# Substitutions in a minibinder against ribosomal protein L14e

The target was the 50S ribosomal protein L14e from Candidatus Bathyarchaeota archaeon.

Target sequence: MPRDVLRPGRICMITRGRDRGKKCVIVGVVDDSHVLVTGPKELNGVKRGRKNIIHLMPLDETVKIRVNSRDETVLAAIEKSGLKQFMTELVRIEKPR

Starting binder sequence: QLSPPLKKLIELYRKSIEYYFSKKKDKKKAERLLEEAEKSPLRKQFPEFDKEIKKIRKEFFGQ

A model of the two together, with the target as the first chain:
Amino acid sequence: MPRDVLRPGRICMITRGRDRGKKCVIVGVVDDSHVLVTGPKELNGVKRGRKNIIHLMPLDETVKIRVNSRDETVLAAIEKSGLKQFMTELVRIEKPR
Amino acid sequence: QLSPPLKKLIELYRKSIEYYFSKKKDKKKAERLLEEAEKSPLRKQFPEFDKEIKKIRKEFFGQ
Repeated sequence: MPRDVLRPGRICMITRGRDRGKKCVIVGVVDDSHVLVTGPKELNGVKRGRKNIIHLMPLDETVKIRVNSRDETVLAAIEKSGLKQFMTELVRIEKPR
Repeated sequence: QLSPPLKKLIELYRKSIEYYFSKKKDKKKAERLLEEAEKSPLRKQFPEFDKEIKKIRKEFFGQ
């Protein structure tokens, strides 16, 4: 099915739960409602794992990876794209209301 | 009509386009995301997907 916004390498903001405000990279689609994501953990604390797509907001930024890329490959792609700092910045760096 | 997976995909595009357009005030990024959706082969395969993408363009960038 269509996966342009959910393609491997799409960067998203996490909008719910423990990781709220952090960013992640989509590494694959699990089913109609879930994707596999990673920060990776070593970069910003987001462990590789499944997220419901309704708890994500896709962002304009992407990196080039293959589906199911390992975290080390994802980290290298982030570094190659110059997005290392971007991935560590919280979306709510300004004061919450 | 639209299947649930296609509905969800449209909703994700709308959510991120609205975020950039309305909250970030970054119309360029909002339009880049819309252009990504407009280049999707799904527009040819699913006329209802095409219709919804056109609605998004009209809503945020239409004249």

All structures and outcomes were computational predictions of the interface, and none was measured.

## Tyr20Asn and Leu42Lys

Binder Tyr20, in helix 1, rested against target Leu59 and Asp60 and hydrogen-bonded to the Asp60 backbone. Binder Leu42, in helix 3, touched target Pro2. With Tyr20Asn and Leu42Lys applied, binding was expected to weaken greatly. No reliable pose emerged, and the starting design remained the baseline. Lost nonpolar packing was a plausible cause, at either site or both.

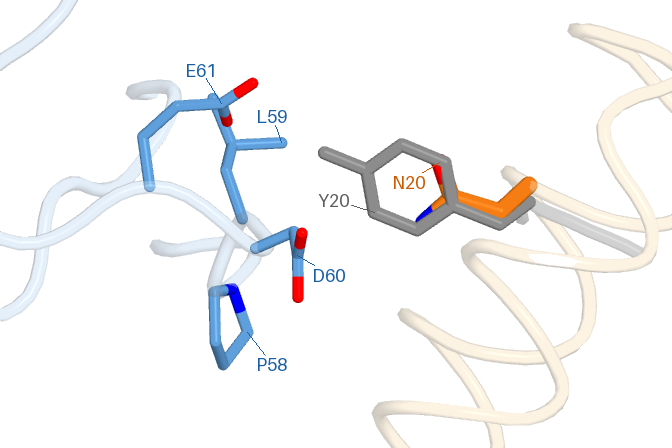
Tyr20Asn near target Leu59 and Asp60, with the old side chain gray, the new one orange and target residues blue. The close-ups each come from a single predicted structure, whose polar contacts are dashed; the text counts only contacts that most of the models share.

## Tyr19Gln

Binder Tyr19, in helix 1, lay against target Met57. As modelled, Tyr19Gln rendered the binder far less sticky toward the target. The candidate could not be placed confidently and was dropped. A polar amide probably made a poor replacement for an aromatic ring beside methionine.

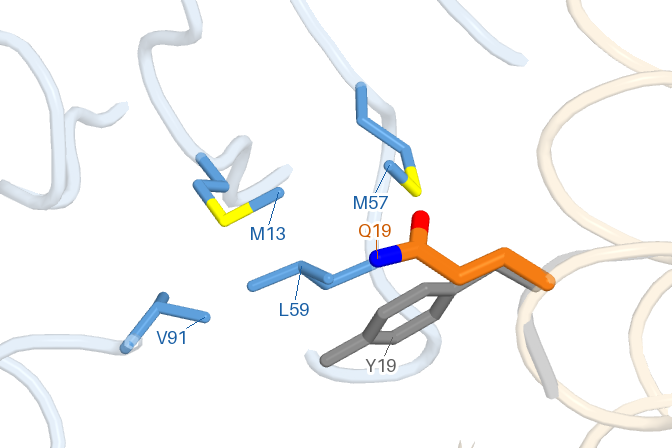
Tyr19Gln laid onto the earlier pose, near target Met57 and Val91.

## Pro5Tyr

Binder Pro5, early in helix 1, touched target Asp32. The Pro5Tyr variant was predicted to be a stronger binder than the baseline, and replaced it. Tyrosine kept that contact and reached target Leu6 and Val29, suggesting that the larger ring covered more nonpolar surface. Binder Ser16 also gained a hydrogen bond to the target Pro58 backbone, while binder Lys8 lost contact with target Ile53.

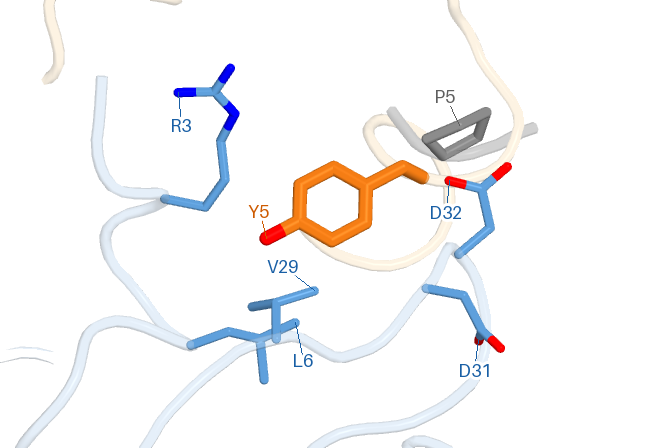
Pro5Tyr with target Leu6, Val29 and Asp32.

## Leu9Tyr

Binder Leu9, in helix 1, sat against target Val5 and Leu6. The predicted call on Leu9Tyr was reduced binding, so leucine stayed. Tyrosine retained target Leu6 and hydrogen-bonded to target Asp4 but gave up Val5, and binder Tyr5 lost target Leu6. The added polar bond apparently did not repay the disturbed hydrophobic fit.

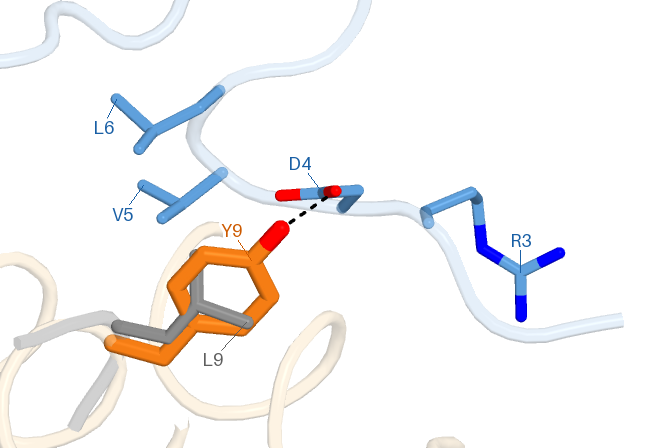
Leu9Tyr beside target Asp4, Val5 and Leu6.

## Leu12Ile and Leu33Met

Binder Leu12, in helix 1, nestled among target Val5, Leu6, Ile53 and Pro58, while binder Leu33, in helix 2, touched target Asp60. With Leu12Ile and Leu33Met applied, binding was expected to strengthen, and both were carried forward.

Ile12 kept those neighbors except Val5, and Met33 extended along target Pro58, Leu59 and Asp60. Elsewhere, binder Lys8 and Tyr19 gained packing, binder Tyr5 and Leu9 lost target Leu6, and binder Lys15 lost a hydrogen bond to the target Leu56 backbone. Methionine's flexible reach may have helped, but neither substitution was tested alone.

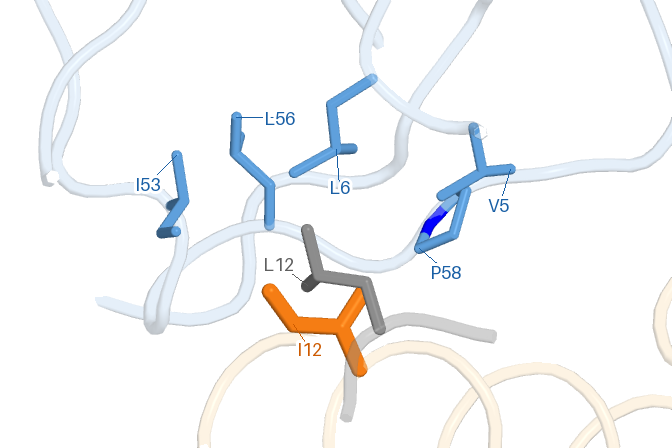
Leu12Ile among target Val5, Leu6, Ile53 and Pro58.

## Ile12Val and Tyr19Arg

Binder Ile12 contacted target Leu6, Ile53 and Pro58, and binder Tyr19 now covered target Met57, Leu59 and Val91. As modelled, Ile12Val with Tyr19Arg made the binder much less sticky, and the pair was discarded. The binder adopted another pose, with Val12 on target Pro2 and Arg19 salt-bridged to target Asp32. Shrinking one hydrophobic anchor and charging another probably undermined the original arrangement.

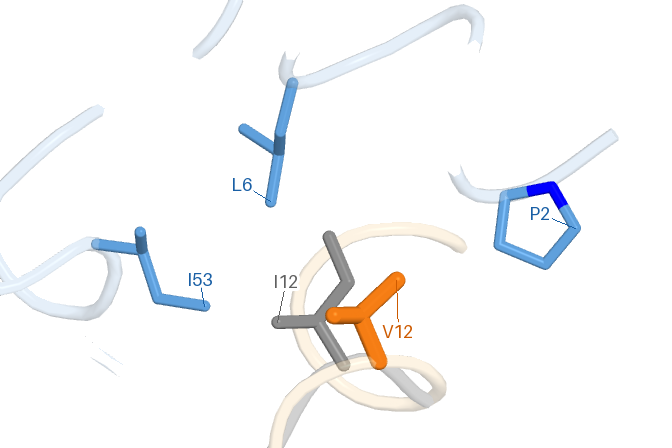
Ile12Val near target Pro2, Leu6 and Ile53, with the old binder laid onto the new pose.

## Lys8Met and Tyr13Asn

In helix 1, binder Lys8 hydrogen-bonded to target Ser33 and lay along target Ile53 and Ile54. Binder Tyr13 touched target Asp4 and Val5, hydrogen-bonding to the former. The Lys8Met and Tyr13Asn variant was predicted to bind far more weakly than the baseline and was set aside. It had no dependable pose. Either the loss of lysine's hydrogen-bond donor or the loss of the ring could have been responsible.

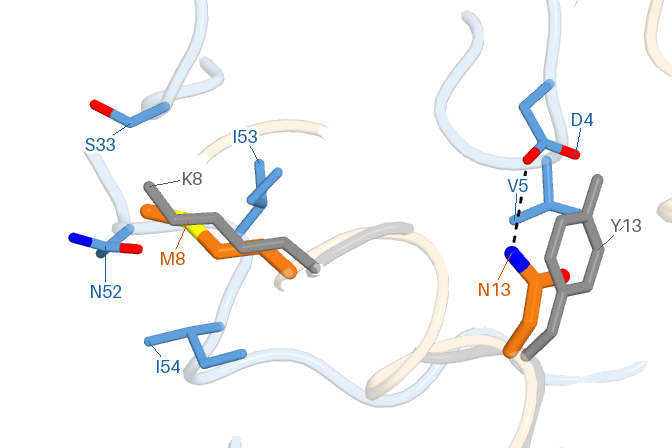
Lys8Met and Tyr13Asn with target Asp4, Val5, Ser33, Ile53 and Ile54.

## Glu11Leu and Ala37Val

Neither binder Glu11, in helix 1, nor binder Ala37, in helix 2, contacted the target consistently. For Glu11Leu with Ala37Val, the prediction was enhanced binding, and this candidate became the baseline.

Leu11 settled against target Ile54, while Val37 only grazed target Val5. Binder Leu9 gained packing against target Val5 and Leu6, although binder Lys15 lost its hydrogen bond to the target Ile54 backbone. A broader hydrophobic face was a likely explanation, with each substitution's share unresolved.

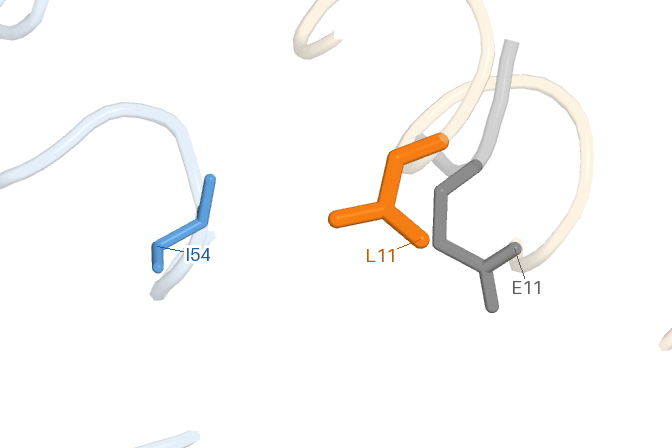
Glu11Leu beside target Ile54.

## Tyr19Lys

The binder's Tyr19 ring rested on target Met57 and Val91. Once Tyr19Lys was applied, the hold on the target was expected to weaken sharply, so tyrosine was retained. The model found no convincing placement. Like glutamine, lysine presumably lacked the broad nonpolar face that suited this patch.

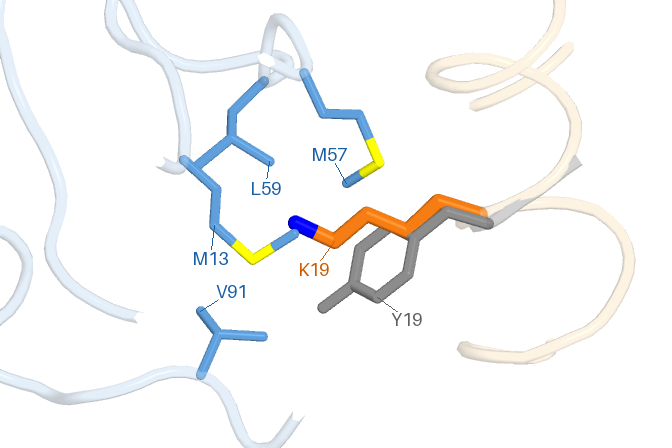
Tyr19Lys laid onto the earlier pose, near target Met57, Leu59 and Val91.

## Ile12Tyr and Met33Tyr

Binder Ile12 fitted among target Leu6, Ile53 and Pro58, and binder Met33 ran along target Pro58 through Asp60. In the prediction, Ile12Tyr with Met33Tyr left the binder far less sticky, and neither was kept. The pose changed, putting Tyr12 against target Pro2, Val5, Leu6 and Pro58, and Tyr33 over at target Ile53 and Ile54. One or both rings were probably too bulky for the earlier fit.

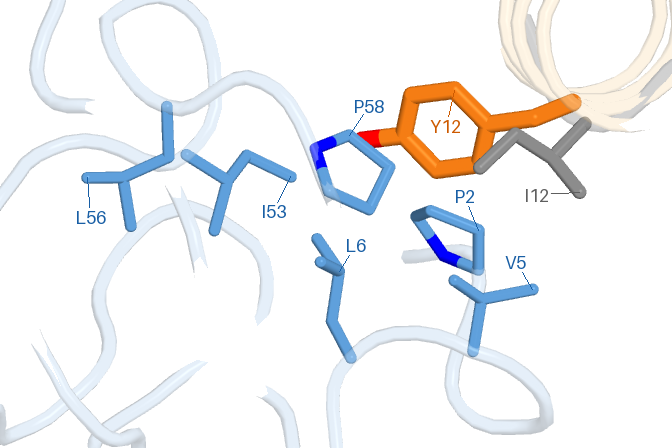
Ile12Tyr near target Pro2, Val5, Leu6 and Pro58, with the old binder laid onto the new pose.

## Lys8Arg and Tyr20Glu

Binder Lys8 engaged target Ser33, Ile53 and Ile54, while binder Tyr20 met target Leu59 and Asp60. The Lys8Arg and Tyr20Glu variant was computed to be a much weaker binder than the baseline. It lacked a trustworthy pose and was dropped. Glutamate removed the ring and may have been repelled by target Asp60, though a cost from arginine could not be excluded.

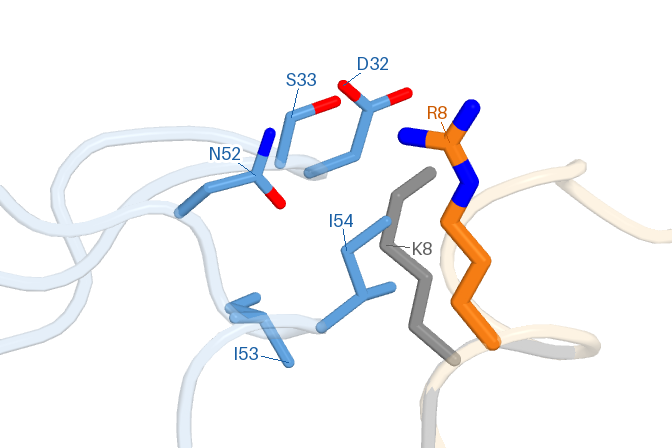
Lys8Arg laid onto the earlier pose, near target Ser33, Ile53 and Ile54.

## Tyr19Phe

Binder Tyr19 touched target Met57 and Val91 without hydrogen-bonding to the target. The predicted call on Tyr19Phe was essentially no change in binding, and the baseline stood. Phenylalanine kept both contacts. Together with the glutamine and lysine results, this suggested that the ring mattered and the hydroxyl was dispensable.

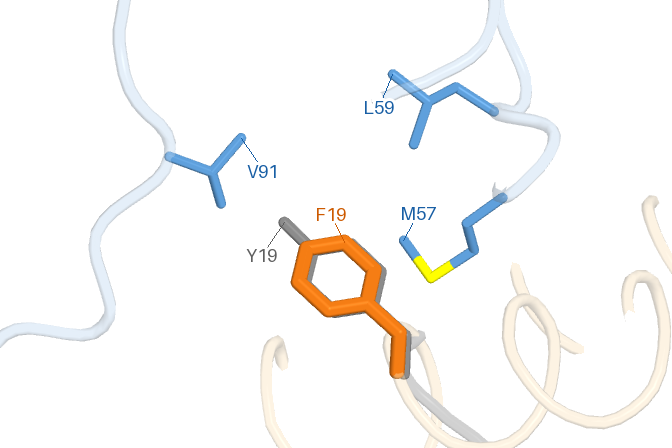
Tyr19Phe with target Met57, Leu59 and Val91.

## Leu9Arg and Leu11Val

Binder Leu9 covered target Val5 and Leu6, and binder Leu11 met target Ile54. With Leu9Arg and Leu11Val applied, binding was expected to weaken, so both leucines stayed.

Val11 still reached Ile54. Arg9 left its hydrophobic partners, forming a salt bridge with target Asp4, a hydrogen bond to the target Asp32 backbone and a contact with target Ile53. Binder Tyr5 and Lys8 both lost Ile53. As with Leu9Tyr, polar bonds seemed a poor trade for packing, although the shorter valine may also have contributed.

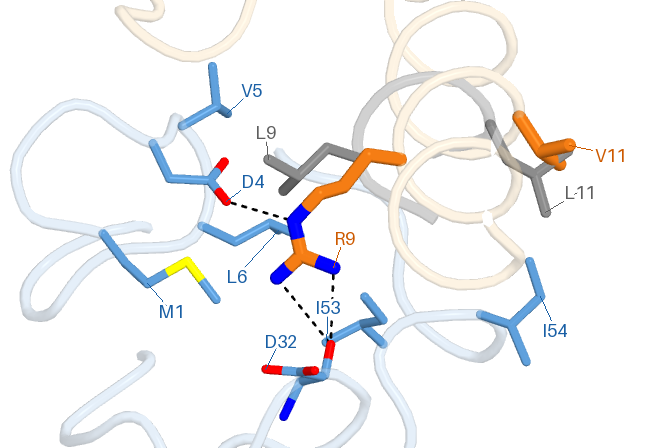
Leu9Arg and Leu11Val with target Asp4, Val5, Leu6, Asp32, Ile53 and Ile54.

## Leu9Tyr and Ser16Trp

Binder Leu9 lay on target Val5 and Leu6. Binder Ser16, in helix 1, sat against target Pro58 and hydrogen-bonded to its backbone. As modelled, Leu9Tyr with Ser16Trp rendered the binder much less sticky. Its placement was uncertain, and it was not kept. Leu9Tyr alone had cost less on an earlier baseline, so crowding by tryptophan probably added to the loss.

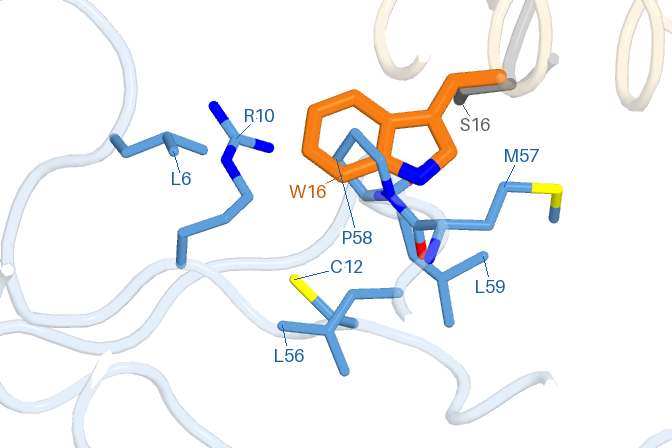
Ser16Trp laid onto the earlier pose, near target Met57, Pro58 and Leu59.

## Ser16Tyr

This candidate changed only binder Ser16, the hydrogen-bond partner of the target Pro58 backbone. The Ser16Tyr variant was predicted to be a far weaker binder than the baseline and was rejected. In a different pose, Tyr16 touched target Pro2, Leu6, Ile53 and Ile54. The close approach to Pro58 apparently left no room for a large ring.

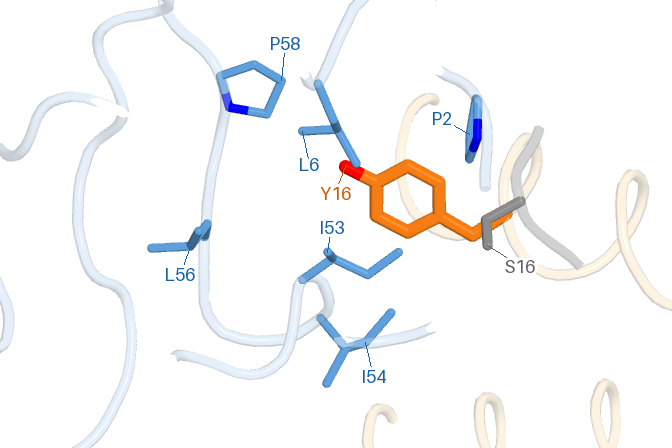
Ser16Tyr near target Pro2, Leu6, Ile53 and Ile54, with the old binder laid onto the new pose.

## Ser16Asp and Tyr20His

Binder Ser16 and Tyr20 hydrogen-bonded to the target backbone at Pro58 and Asp60, respectively. For Ser16Asp with Tyr20His, the prediction was greatly reduced binding, and the baseline held. No reliable pose was available to explain it. Charged aspartate cannot donate a hydrogen bond as serine does, and histidine is shorter than tyrosine, so both backbone bonds may have suffered.

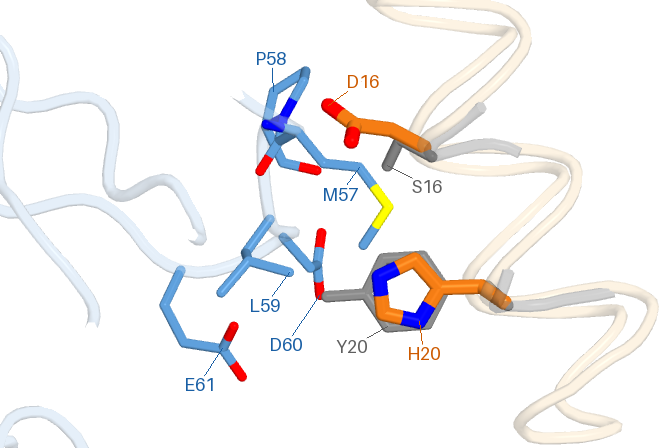
Ser16Asp and Tyr20His laid onto the earlier pose, near target Pro58, Leu59 and Asp60.

## Lys23Arg and Pro41Ala

Binder Lys23, in helix 1, only brushed target Arg92, as binder Pro41, in helix 3, did target Asp4. With Lys23Arg and Pro41Ala applied, binding was expected to persist about unchanged, and neither was adopted. Arg23 hydrogen-bonded to the backbone of target Arg92 and Glu94 and touched target Ile93. Ala41 skimmed target Pro2, which binder Leu42 no longer contacted. The contacts did not settle whether these changes cancelled or simply mattered little.

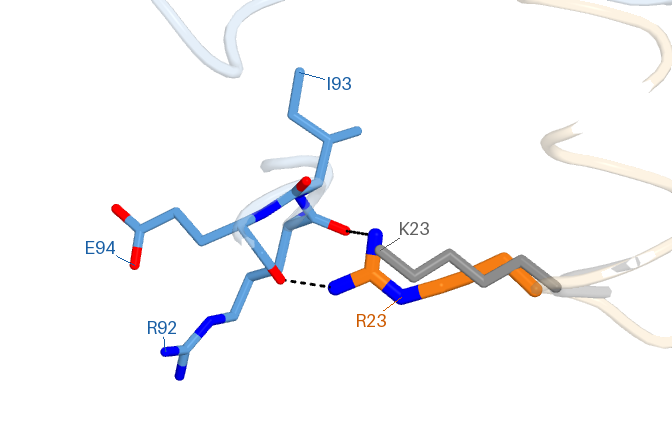
Lys23Arg beside target Arg92, Ile93 and Glu94.

## Tyr20Asn

Binder Tyr20 still lay against target Leu59 and Asp60, with its bond to the Asp60 backbone. As modelled, Tyr20Asn alone made the binder less sticky, and tyrosine stayed. Asn20 made no lasting target contact, probably because it was too short, although binder Ser16 picked up target Met57. The loss was milder than when Leu42Lys accompanied it, which could reflect either that substitution or the different baseline.

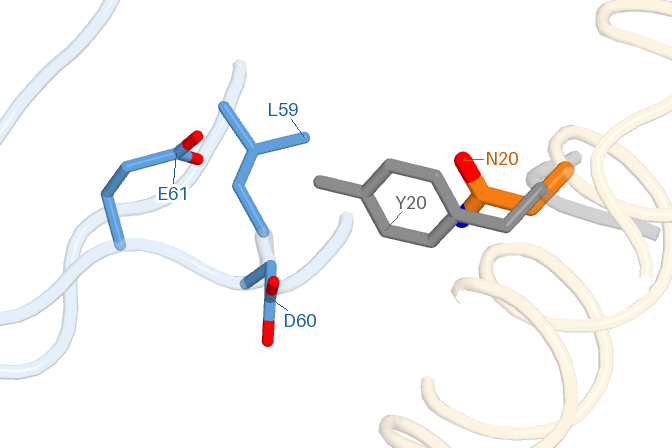
Tyr20Asn with target Leu59, Asp60 and Glu61.

## The final design and what the target wanted

The best design carried Pro5Tyr, Glu11Leu, Leu12Ile, Leu33Met and Ala37Val. It had a confidently modelled interface and was predicted to bind far better than the starting design.

Final binder sequence: QLSPYLKKLILIYRKSIEYYFSKKKDKKKAERMLEEVEKSPLRKQFPEFDKEIKKIRKEFFGQ

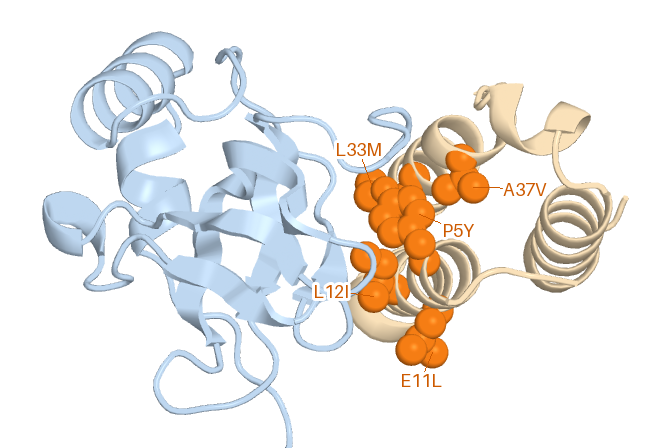
The final complex, with the target pale blue, the binder pale orange and side chains that differ from the start as orange spheres.

The predictions favored a largely hydrophobic face on binder helix 1. It had tyrosine at position 5, finally against target Met1, Asp32 and Ile53, and aliphatic side chains at 9, 11 and 12 over target Val5, Leu6, Ile53, Ile54 and Pro58. Further along, they favored a small hydrogen-bonding serine at binder position 16, tyrosine or phenylalanine at 19 against target Met57 and Val91, and tyrosine at 20 reaching the target Asp60 backbone.

Support for binder Lys8, Leu11, Ile12, Tyr13, Met33, Val37 and Leu42 came only from paired substitutions. The helix 2 salt bridges, from binder Lys29, Arg32 and Glu36 to target Glu61, Asp60 and Arg10 respectively, appeared in both the starting and final designs but were never probed.

The predictions argued against replacing the rings at binder positions 19 and 20 with polar or charged side chains, placing large rings at 16 and possibly at 12 or 33, and trading the hydrophobic fit of Leu9 for polar bonds to target Asp4.